# Minibinder swaps against a death domain-containing protein

The target is a death domain-containing protein from Cyanophyceae, and the chain shown may be one domain of it.

Target sequence: MNGKKYNGWNNYETWLTALWIDNEYSSYQYRCELVEEVKEEHEDEDKRENCLASSLKNWIESQNPITESTSLFTDLLNSALSEVDWQEIAENFLTE

Starting minibinder: SDEEKAEDLLFQMRAALRHFAHIDDPEEKAAAAELGELVEEQAEKLPAADFIKFLKEGSELRKEKLPPSEIGERLKKLLAQ

Co-folded model of the target and the binder:
């Protein structure tokens, strides 16, 4: 995809997802815990990023309340979720 | 309470300002920093009810996907009323 950035992020969906994680104290606190966990488990930055990206994706997508029906809305939601660059979010959280 | 609501909205605005730090355009990056200073200044100056109104307007402007420079200008106009 051509890199049309949104507020310095790869795309709107990535920016929005990262903001929503940080927009609530409990979710912000939990992602900080995930960051510390991957730093403790791995010294290699690439492994840290890959692990954190996977953990963030699993955590956020597990909260999706719309998972068991096929519809216009679920198709649009899944399309938007597929645009989220979890690697970029992980890289950002690891360098804060 | 108004104080609790203001604290929640301020937390949200501070999160948005941290994420604006990724902006590459130097003018918009500077505008984001100026917006951060404005927000912290109003947190000290405004009663909670007025600060809530200020922060809610900031939230609506972010939903319109406006850049920091425009958000800042619109919030300054709100304060001038």
């Amino acid at each position: 995809m051509n890199g049309k950035k949104y507020n310095g992020w790869n795309n709107y969906e990535t920016w929005l997802t990262a903001l929503w994680i940080d927009n609530e104290y409990s979710s912000y606190q939990y992602r900080c815990e995930l960051v510390e966990e991957v730093k403790e488990e791995h010294e290699d930055e690439d492994k840290r990023e890959n692990c954190l990206a996977s953990s963030l994706k699993n955590w956020i997508e597990s909260q999706n309340p719309i998972t068991e029906s096929t519809s216009l809305f679920t198709d649009l939601l899944n399309s938007a979720l597929s645009e989220v660059d979890w690697q970029e979010i992980a890289e950002n959280f690891l360098t804060e | 309470s108004d104080e609790e609501k203001a604290e929640d909205l301020l937390f949200q605005m501070r999160a948005a300002l941290r994420h604006f730090a990724h902006i590459d355009d130097p003018e918009e990056k500077a505008a984001a920093a100026e917006l951060g200073e404005l927000v912290e200044e109003q947190a000290e100056k405004l009663p909670a009810a007025d600060f809530i109104k200020f922060l809610k307007e900031g939230s609506e402007l972010r939903k319109e996907k406006l850049p920091p420079s425009e958000i800042g200008e619109r919030l300054k106009k709100l304060l001038a009323q």

The structures and the binding outcomes here are all computed, and only experiments could confirm them.

## Round 1: I23A

The starting sequence is the first working design, and each round is compared with the working design of the moment. Ile23 sits in the loop after the binder's first helix, where its side chain rests against the target's Asn7. The swap trims it to alanine.

Should I23A be adopted, the target is predicted to be held more weakly. The model finds no reliable placement for Ala23 against the target. Alanine keeps the nonpolar character but loses most of the bulk, so the likely cost is lost contact with Asn7. The working design keeps Ile23.

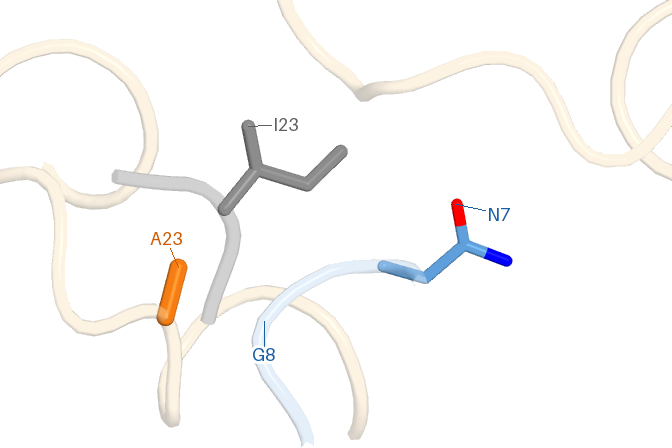
Close-up of I23A, with the old side chain in gray, the new one in orange and the target's Asn7 and Gly8 in blue. The close-ups each come from a single predicted structure, whose polar contacts are dashed; the text counts only contacts that most of the models share.

## Round 2: D24Y

Asp24 is the next loop residue. It is at the edge of the interface, with only a glancing contact to the target's Lys5. The swap replaces a small acidic side chain with a large aromatic one.

Provided D24Y is present, the binder's hold on the target is predicted to loosen. Tyr24 has no dependable position in the model. A bulky ring may simply be hard to accommodate where the original residue makes so little contact. Asp24 stays.

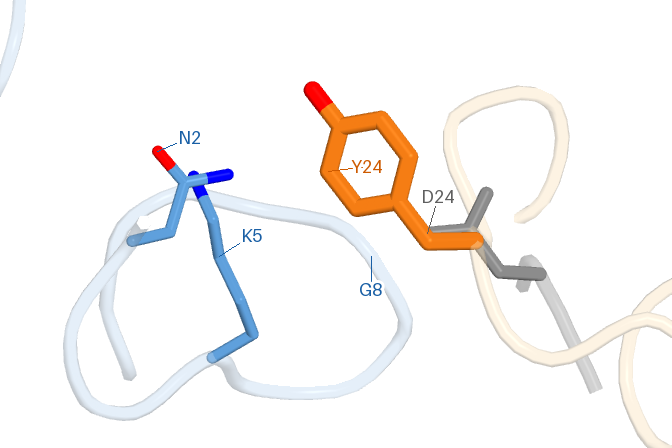
Close-up of D24Y with the target's Asn2, Lys5 and Gly8.

## Round 3: A15I + R18H

Both positions are on helix 1 and face the target's Asp22. Ala15 lies against that residue, while Arg18 forms a salt bridge with it, despite also sitting near the like-charged Arg31 of the target. The swaps put a larger nonpolar residue at 15 and a shorter, more weakly basic one at 18.

From what the model says, A15I + R18H likely diminishes binding. Neither new side chain is placed with confidence. Weakening the positive charge opposite Asp22 is a plausible cause, but added bulk at 15 is another, and the pair cannot separate them. Neither swap is carried forward.

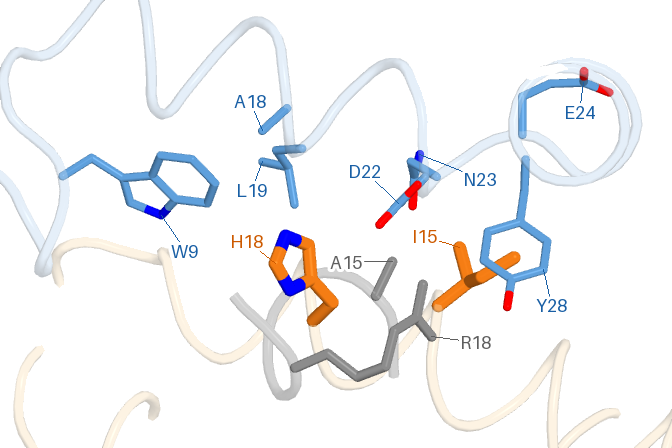
Close-up of A15I + R18H with the target's Trp9, Ala18, Leu19, Asp22, Asn23, Glu24 and Tyr28.

## Round 4: H22K

His22 is in the loop after helix 1. It lies against the target's Gly8, Trp9 and Asn92, and hydrogen-bonds to Asn92. The swap installs a longer side chain with a full positive charge.

Computed H22K vs. the working design: the predicted outcome is strongly positive for binding. Lys22 keeps the contacts with Gly8, Trp9 and Asn92 and adds a salt bridge with the target's Glu88. Elsewhere, the backbone of His19 gains a hydrogen bond to Trp15, the backbone of Ile23 gains one with the backbone of Asn7, and the binder's Arg62 now lies against Trp15. The likeliest reason is charge: lysine offers acidic Glu88 a partner. H22K joins the working design.

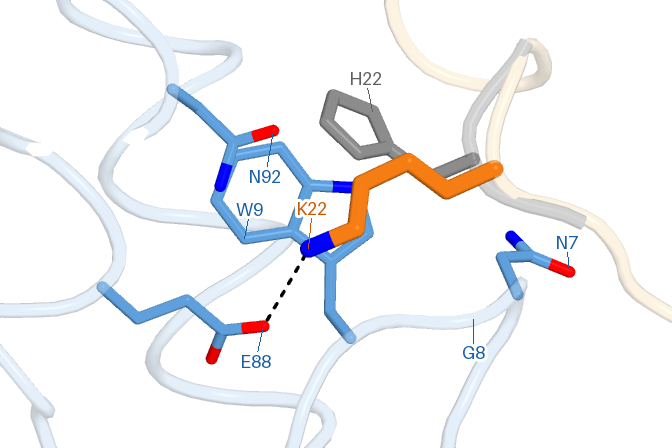
Close-up of H22K with the target's Asn7, Gly8, Trp9, Glu88 and Asn92.

## Round 5: K5E

The binder's Lys5 is on helix 1 and has no steady contact with the target. The swap reverses its charge.

In this model, K5E appears to leave the binder worse at binding the target. Glu5 makes no steady contact either, but changes appear elsewhere: the His19 backbone loses its hydrogen bond to Trp15, and Lys22 loses both its contact with Gly8 and its salt bridge with Glu88. The contacts do not show how a swap at position 5 would cause this. Lys5 stays.

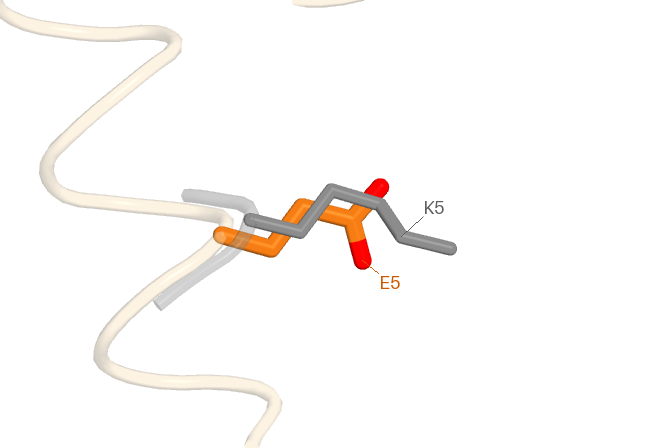
Close-up of K5E, with no target residue close enough to be drawn.

## Round 6: I52V

Ile52 is on helix 3, without steady target contact. Valine is a slightly smaller residue of the same nonpolar kind.

The effect of I52V on binding is predicted to be unfavorable. Val52 also stays clear of the target, yet two backbone hydrogen bonds disappear: His19 to Trp15, and Ile23 with Asn7. Nothing at position 52 itself explains the result. The working design keeps Ile52.

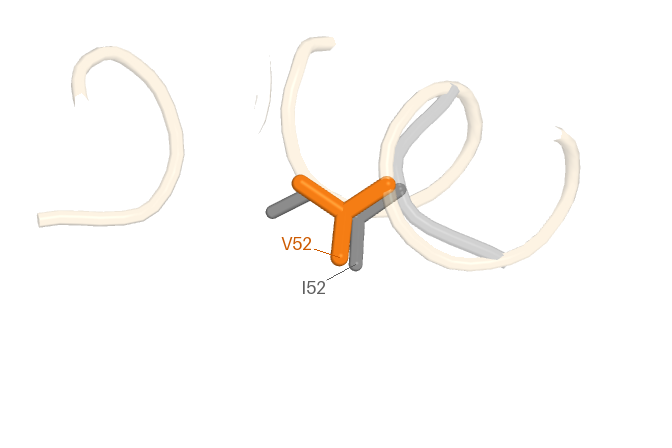
Close-up of I52V, with no target residue close enough to be drawn.

## Round 7: A15M + K65E

Ala15, on helix 1, now touches the target's Asp22 and Asn23. Lys65, in a loop near the binder's far end, lies against the target's Tyr6 and Tyr12. The swaps lengthen the first side chain and reverse the charge of the second.

Should A15M + K65E be adopted, the target is predicted to be held much more weakly. Neither replacement settles into a trustworthy position. Extra bulk at 15 and lost positive charge at 65 are both possible causes, and this round cannot divide the blame. Both original residues remain.

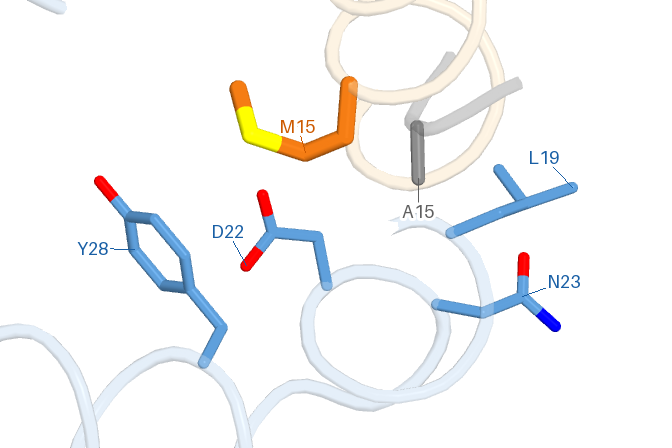
Close-up of A15M with the target's Leu19, Asp22, Asn23 and Tyr28.

## Round 8: K65F

Here Lys65 is changed alone. Its contacts are again the target's Tyr6 and Tyr12, and the swap offers those two rings another ring.

Provided K65F is present, the binder's hold on the target is predicted to loosen greatly. The model gives Phe65 no reliable pose. Aromatic neighbors do not guarantee a place for an aromatic side chain; the long, charged lysine appears to suit this spot better. Lys65 stays.

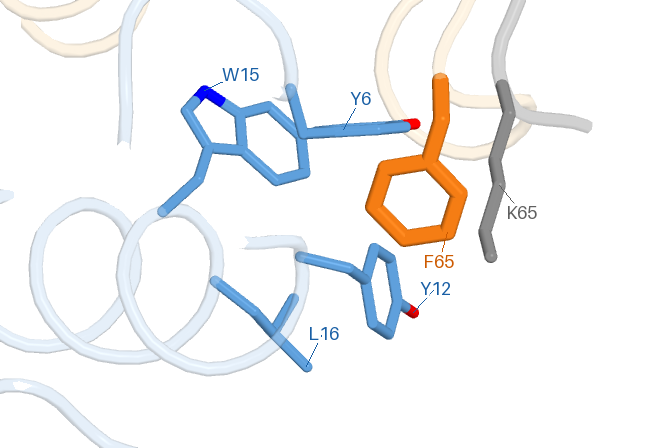
Close-up of K65F with the target's Tyr6, Tyr12, Trp15 and Leu16.

## Round 9: K65H

The same lysine, with the same two tyrosine contacts, is now exchanged for histidine, which is shorter, aromatic and polar.

From what the model says, K65H likely diminishes binding by a large margin. His65 does find partners, with a hydrogen bond to Tyr6 and contact with Tyr12. However, the His19 backbone loses its hydrogen bond to Trp15, and Lys22 loses Gly8 and the salt bridge with Glu88. A new local hydrogen bond evidently does not make up for what changes, perhaps including the loss of lysine's length and full charge. Lys65 stays.

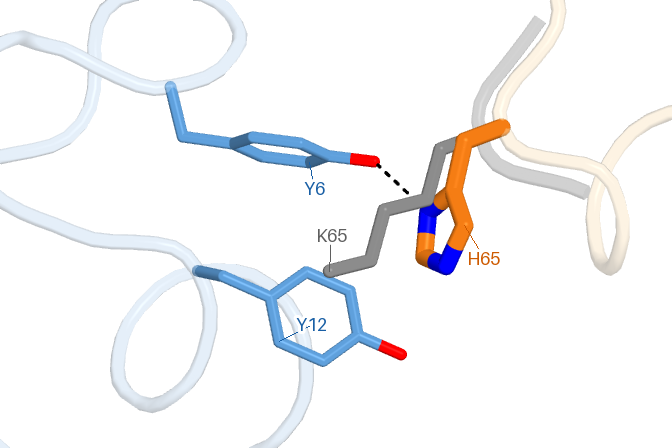
Close-up of K65H with the target's Tyr6 and Tyr12.

## Round 10: F11Y + R62A

Phe11, on helix 1, nestles among the target's Asn23, Glu24, Tyr25 and Tyr28. Arg62, on helix 3, lies along Trp15 and Leu19. One swap adds a hydroxyl to an aromatic ring; the other cuts a long side chain back to a methyl group.

Computed F11Y + R62A vs. the working design: the predicted outcome is strongly negative for binding. Neither new residue has a dependable pose. Alanine is too short to replace arginine's reach, which may contribute, but the added polarity at 11 may matter as well. Neither swap is kept.

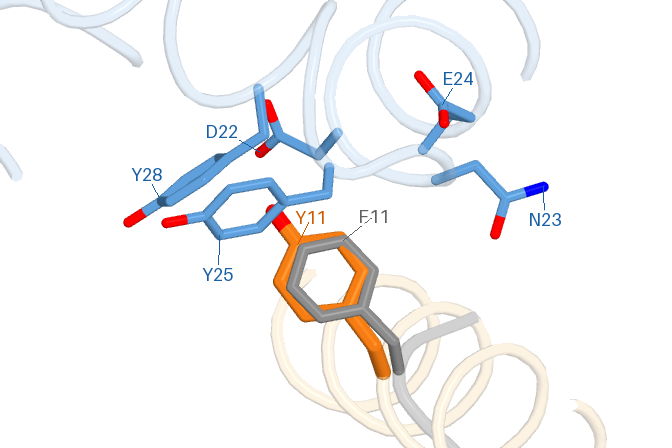
Close-up of F11Y, laid onto the earlier design's pose, with the target's Asp22, Asn23, Glu24, Tyr25 and Tyr28.

## Round 11: A16T + R62Q

Ala16 is on helix 1, against the target's Leu19. Arg62, on helix 3, touches Leu19 and Trp15. The swaps place a small polar residue at 16 and a shorter, uncharged one at 62.

In this model, A16T + R62Q appears to leave the binder better at binding the target. The listed contacts actually thin out: Thr16 only grazes Leu19, Gln62 keeps Trp15 but not Leu19, the His19 backbone loses its hydrogen bond to Trp15, and Lys22 no longer touches Asn92. The contacts therefore do not explain the gain, and the pair does not show which swap supplies it. Both enter the working design.

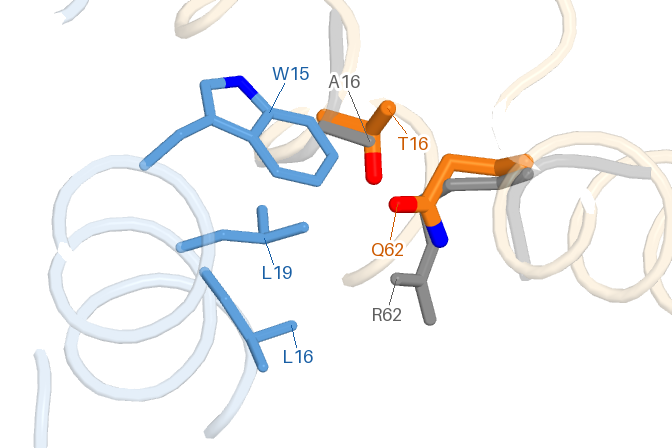
Close-up of A16T + R62Q with the target's Trp15, Leu16 and Leu19.

## Round 12: S59I

Ser59 is on helix 3 and has no steady target contact. The swap replaces a small polar side chain with a larger nonpolar one.

The effect of S59I on binding is predicted to be favorable. Ile59 makes no steady contact with the target either. The visible change is at His19, whose backbone hydrogen bond moves from Trp9 to Trp15 while its contact with Trp9 is lost. Whether that shift accounts for the gain is unclear. S59I joins the working design.

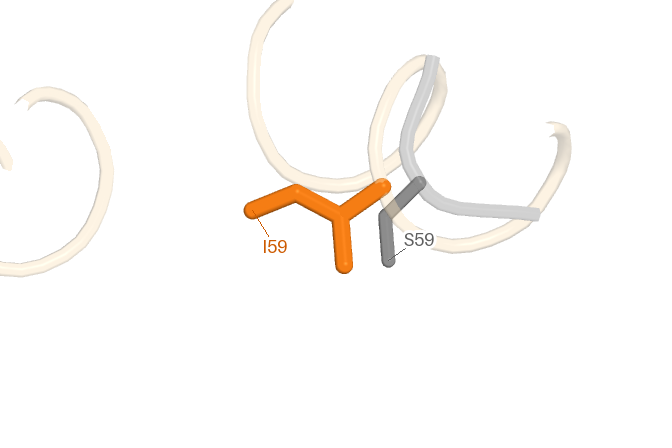
Close-up of S59I, with no target residue close enough to be drawn.

## Round 13: K5E, in the updated design

The charge reversal at the binder's position 5 returns, now alongside Lys22, Thr16, Gln62 and Ile59. Lys5 still has no steady target contact.

Should K5E be adopted, the target is predicted to be held about equally tightly. Glu5 touches nothing steadily, and no other contact changes. A flat result fits a residue away from the interface, though the earlier loss shows that the surrounding design can matter. Lys5 is retained.

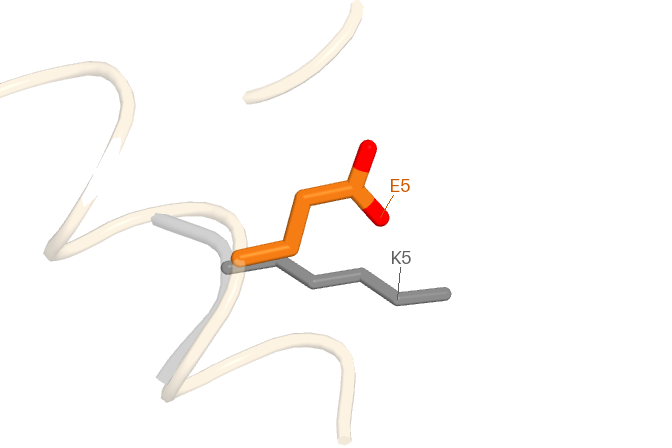
Close-up of K5E in the updated design, with no target residue close enough to be drawn.

## Round 14: R18Y + K22Q

Arg18 holds its salt bridge with the target's Asp22, still close to the target's Arg31. Lys22 touches Gly8 and Trp9 and pairs with Glu88. Both swaps remove a positive charge.

Provided R18Y + K22Q is present, the binder's hold on the target is predicted to loosen greatly. Neither Tyr18 nor Gln22 is placed with confidence. Both acidic target residues lose a charged partner, a likely reason for the drop, although the share of each swap is unknown. Arg18 and Lys22 stay.

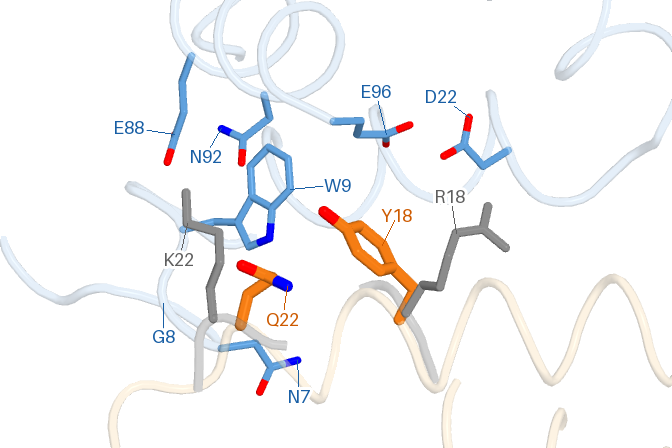
Close-up of R18Y + K22Q, laid onto the earlier design's pose, with the target's Asn7, Gly8, Trp9, Asp22, Glu88, Asn92 and Glu96.

## Round 15: K22S

Lys22 is now changed alone, from the same contacts with Gly8, Trp9 and Glu88. Serine is short and uncharged.

From what the model says, K22S likely diminishes binding. Ser22 still touches Gly8, but Trp9 and the salt bridge with Glu88 are gone. Arg18 is no longer crowded by the target's Arg31, which does not compensate. The loss is consistent with a need for both length and positive charge here. Lys22 stays.

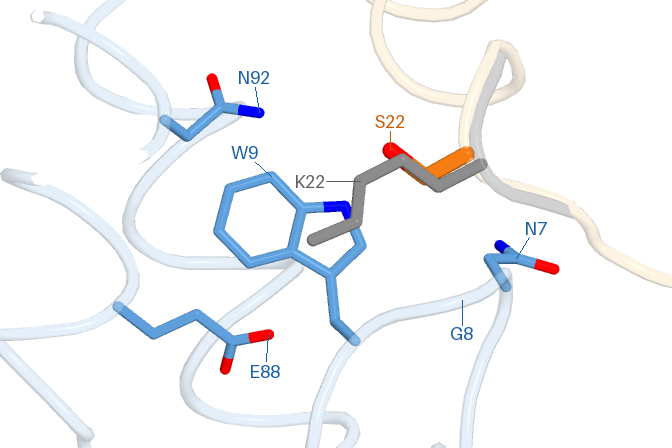
Close-up of K22S with the target's Asn7, Gly8, Trp9, Glu88 and Asn92.

## Round 16: Q12H

Gln12 is on helix 1, against the target's Asn23. Histidine is also polar, but carries a ring.

Computed Q12H vs. the working design: the predicted outcome is flat for binding. His12 keeps the contact with Asn23 and adds a hydrogen bond to it, while Ala15 also comes to touch Asn23. One polar side chain seems to serve about as well as the other. Gln12 remains.

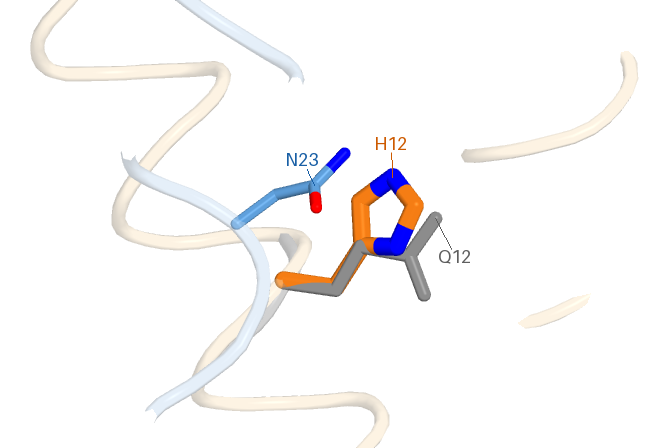
Close-up of Q12H with the target's Asn23.

## Round 17: R18I

Arg18 is tested alone, with its salt bridge to Asp22 and its like-charged neighbor Arg31 on the target. Isoleucine removes the charge entirely.

In this model, R18I appears to leave the binder far worse at binding the target. Ile18 has no steady target contact, and a new touch between Ala15 and Asn23 does not offset that. The probable reason is that a nonpolar side chain cannot pair with acidic Asp22; relief from Arg31 is worth less. Arg18 stays.

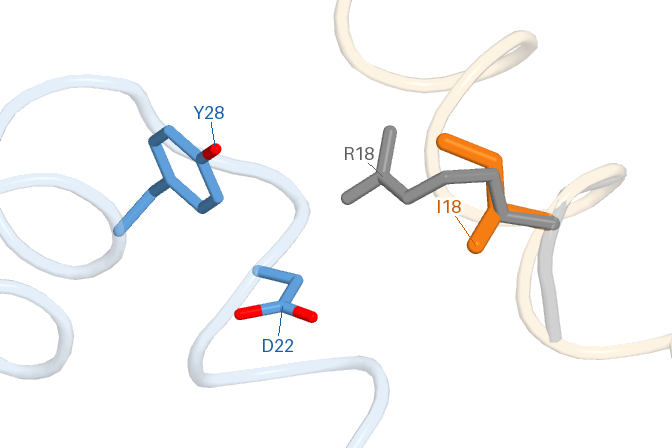
Close-up of R18I with the target's Asp22 and Tyr28.

## Round 18: Q62R

Gln62, on helix 3, touches the target's Trp15. The swap restores the arginine of the starting design, now with Thr16 and Ile59 present.

The effect of Q62R on binding is predicted to be favorable. Arg62 keeps Trp15 and regains Leu19, so its longer side chain plausibly provides the benefit. This also hints that Thr16, rather than Gln62, helped in the earlier pair, though Ile59 arrived in between. Q62R joins the working design.

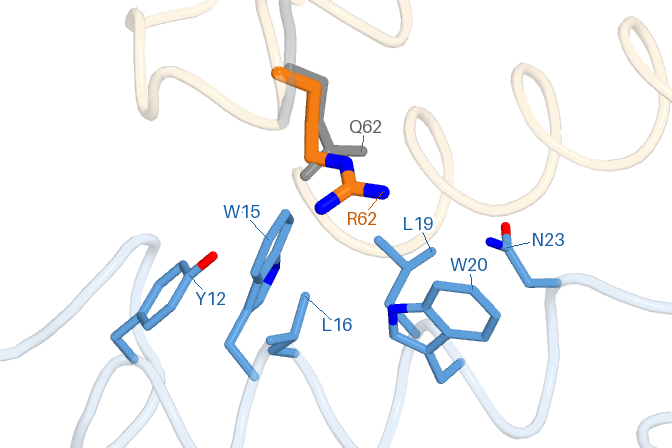
Close-up of Q62R with the target's Tyr12, Trp15, Leu16, Leu19, Trp20 and Asn23.

## Round 19: D24G

Asp24, in the loop after helix 1, now only brushes the target's Gly8. Glycine removes its side chain altogether.

Should D24G be adopted, the target is predicted to be held about equally tightly. Gly24 has no steady contact, and Lys22 loses a hydrogen bond to Asn92. Since Asp24 contributes so little contact, its removal may cost little. The working design keeps Asp24.

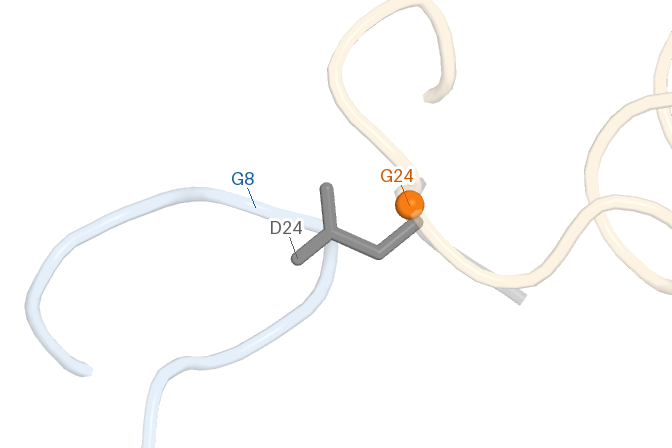
Close-up of D24G with the target's Gly8.

## The final design

The best design is the one reached with Q62R. It differs from the start by H22K, A16T and S59I, and is predicted to bind far better.

Final sequence: SDEEKAEDLLFQMRATLRHFAKIDDPEEKAAAAELGELVEEQAEKLPAADFIKFLKEGIELRKEKLPPSEIGERLKKLLAQ

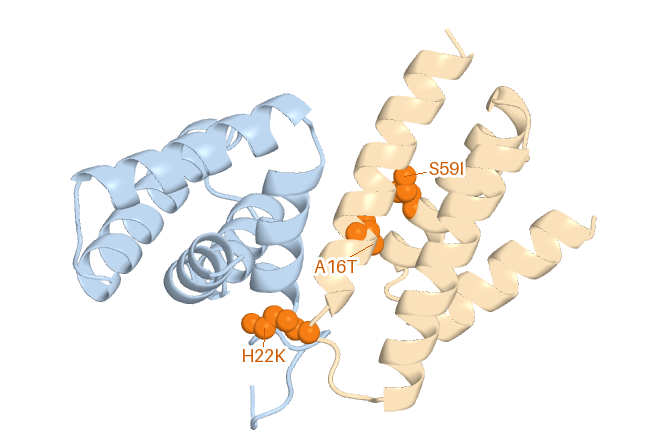
The whole final complex, with the target in pale blue, the binder in pale orange and the side chains that differ from the start as orange spheres.

## What this target wants from a binder

The predictions favor a first helix that presents Phe11 to the target's Asn23, Glu24, Tyr25 and Tyr28, with a polar residue at 12 beside Asn23. Position 18 calls for arginine opposite Asp22: isoleucine alone is far worse, and histidine and tyrosine fail in pairs. Small alanine suits position 15, though larger residues there were tried only alongside other swaps.

In the following loop, position 22 favors a long, positively charged side chain. Lysine far outperforms histidine in the model, and serine gives ground. In the final model Lys22 hydrogen-bonds to Asn92 rather than pairing with Glu88, so its polar partner is not fixed. Position 23 needs isoleucine's bulk against Asn7, while position 24 tolerates glycine but not, apparently, tyrosine.

Farther along, arginine at 62 is favored over glutamine for covering Trp15 and Leu19, and lysine at 65 over phenylalanine or histidine beside Tyr12. Thr16 and Ile59 accompany predicted gains that their contacts do not explain.

The main things to avoid are losing positive charge at 18, 22 or 65, shortening Ile23, and assuming that residues away from the interface are free to change: I52V is predicted to weaken binding without touching the target.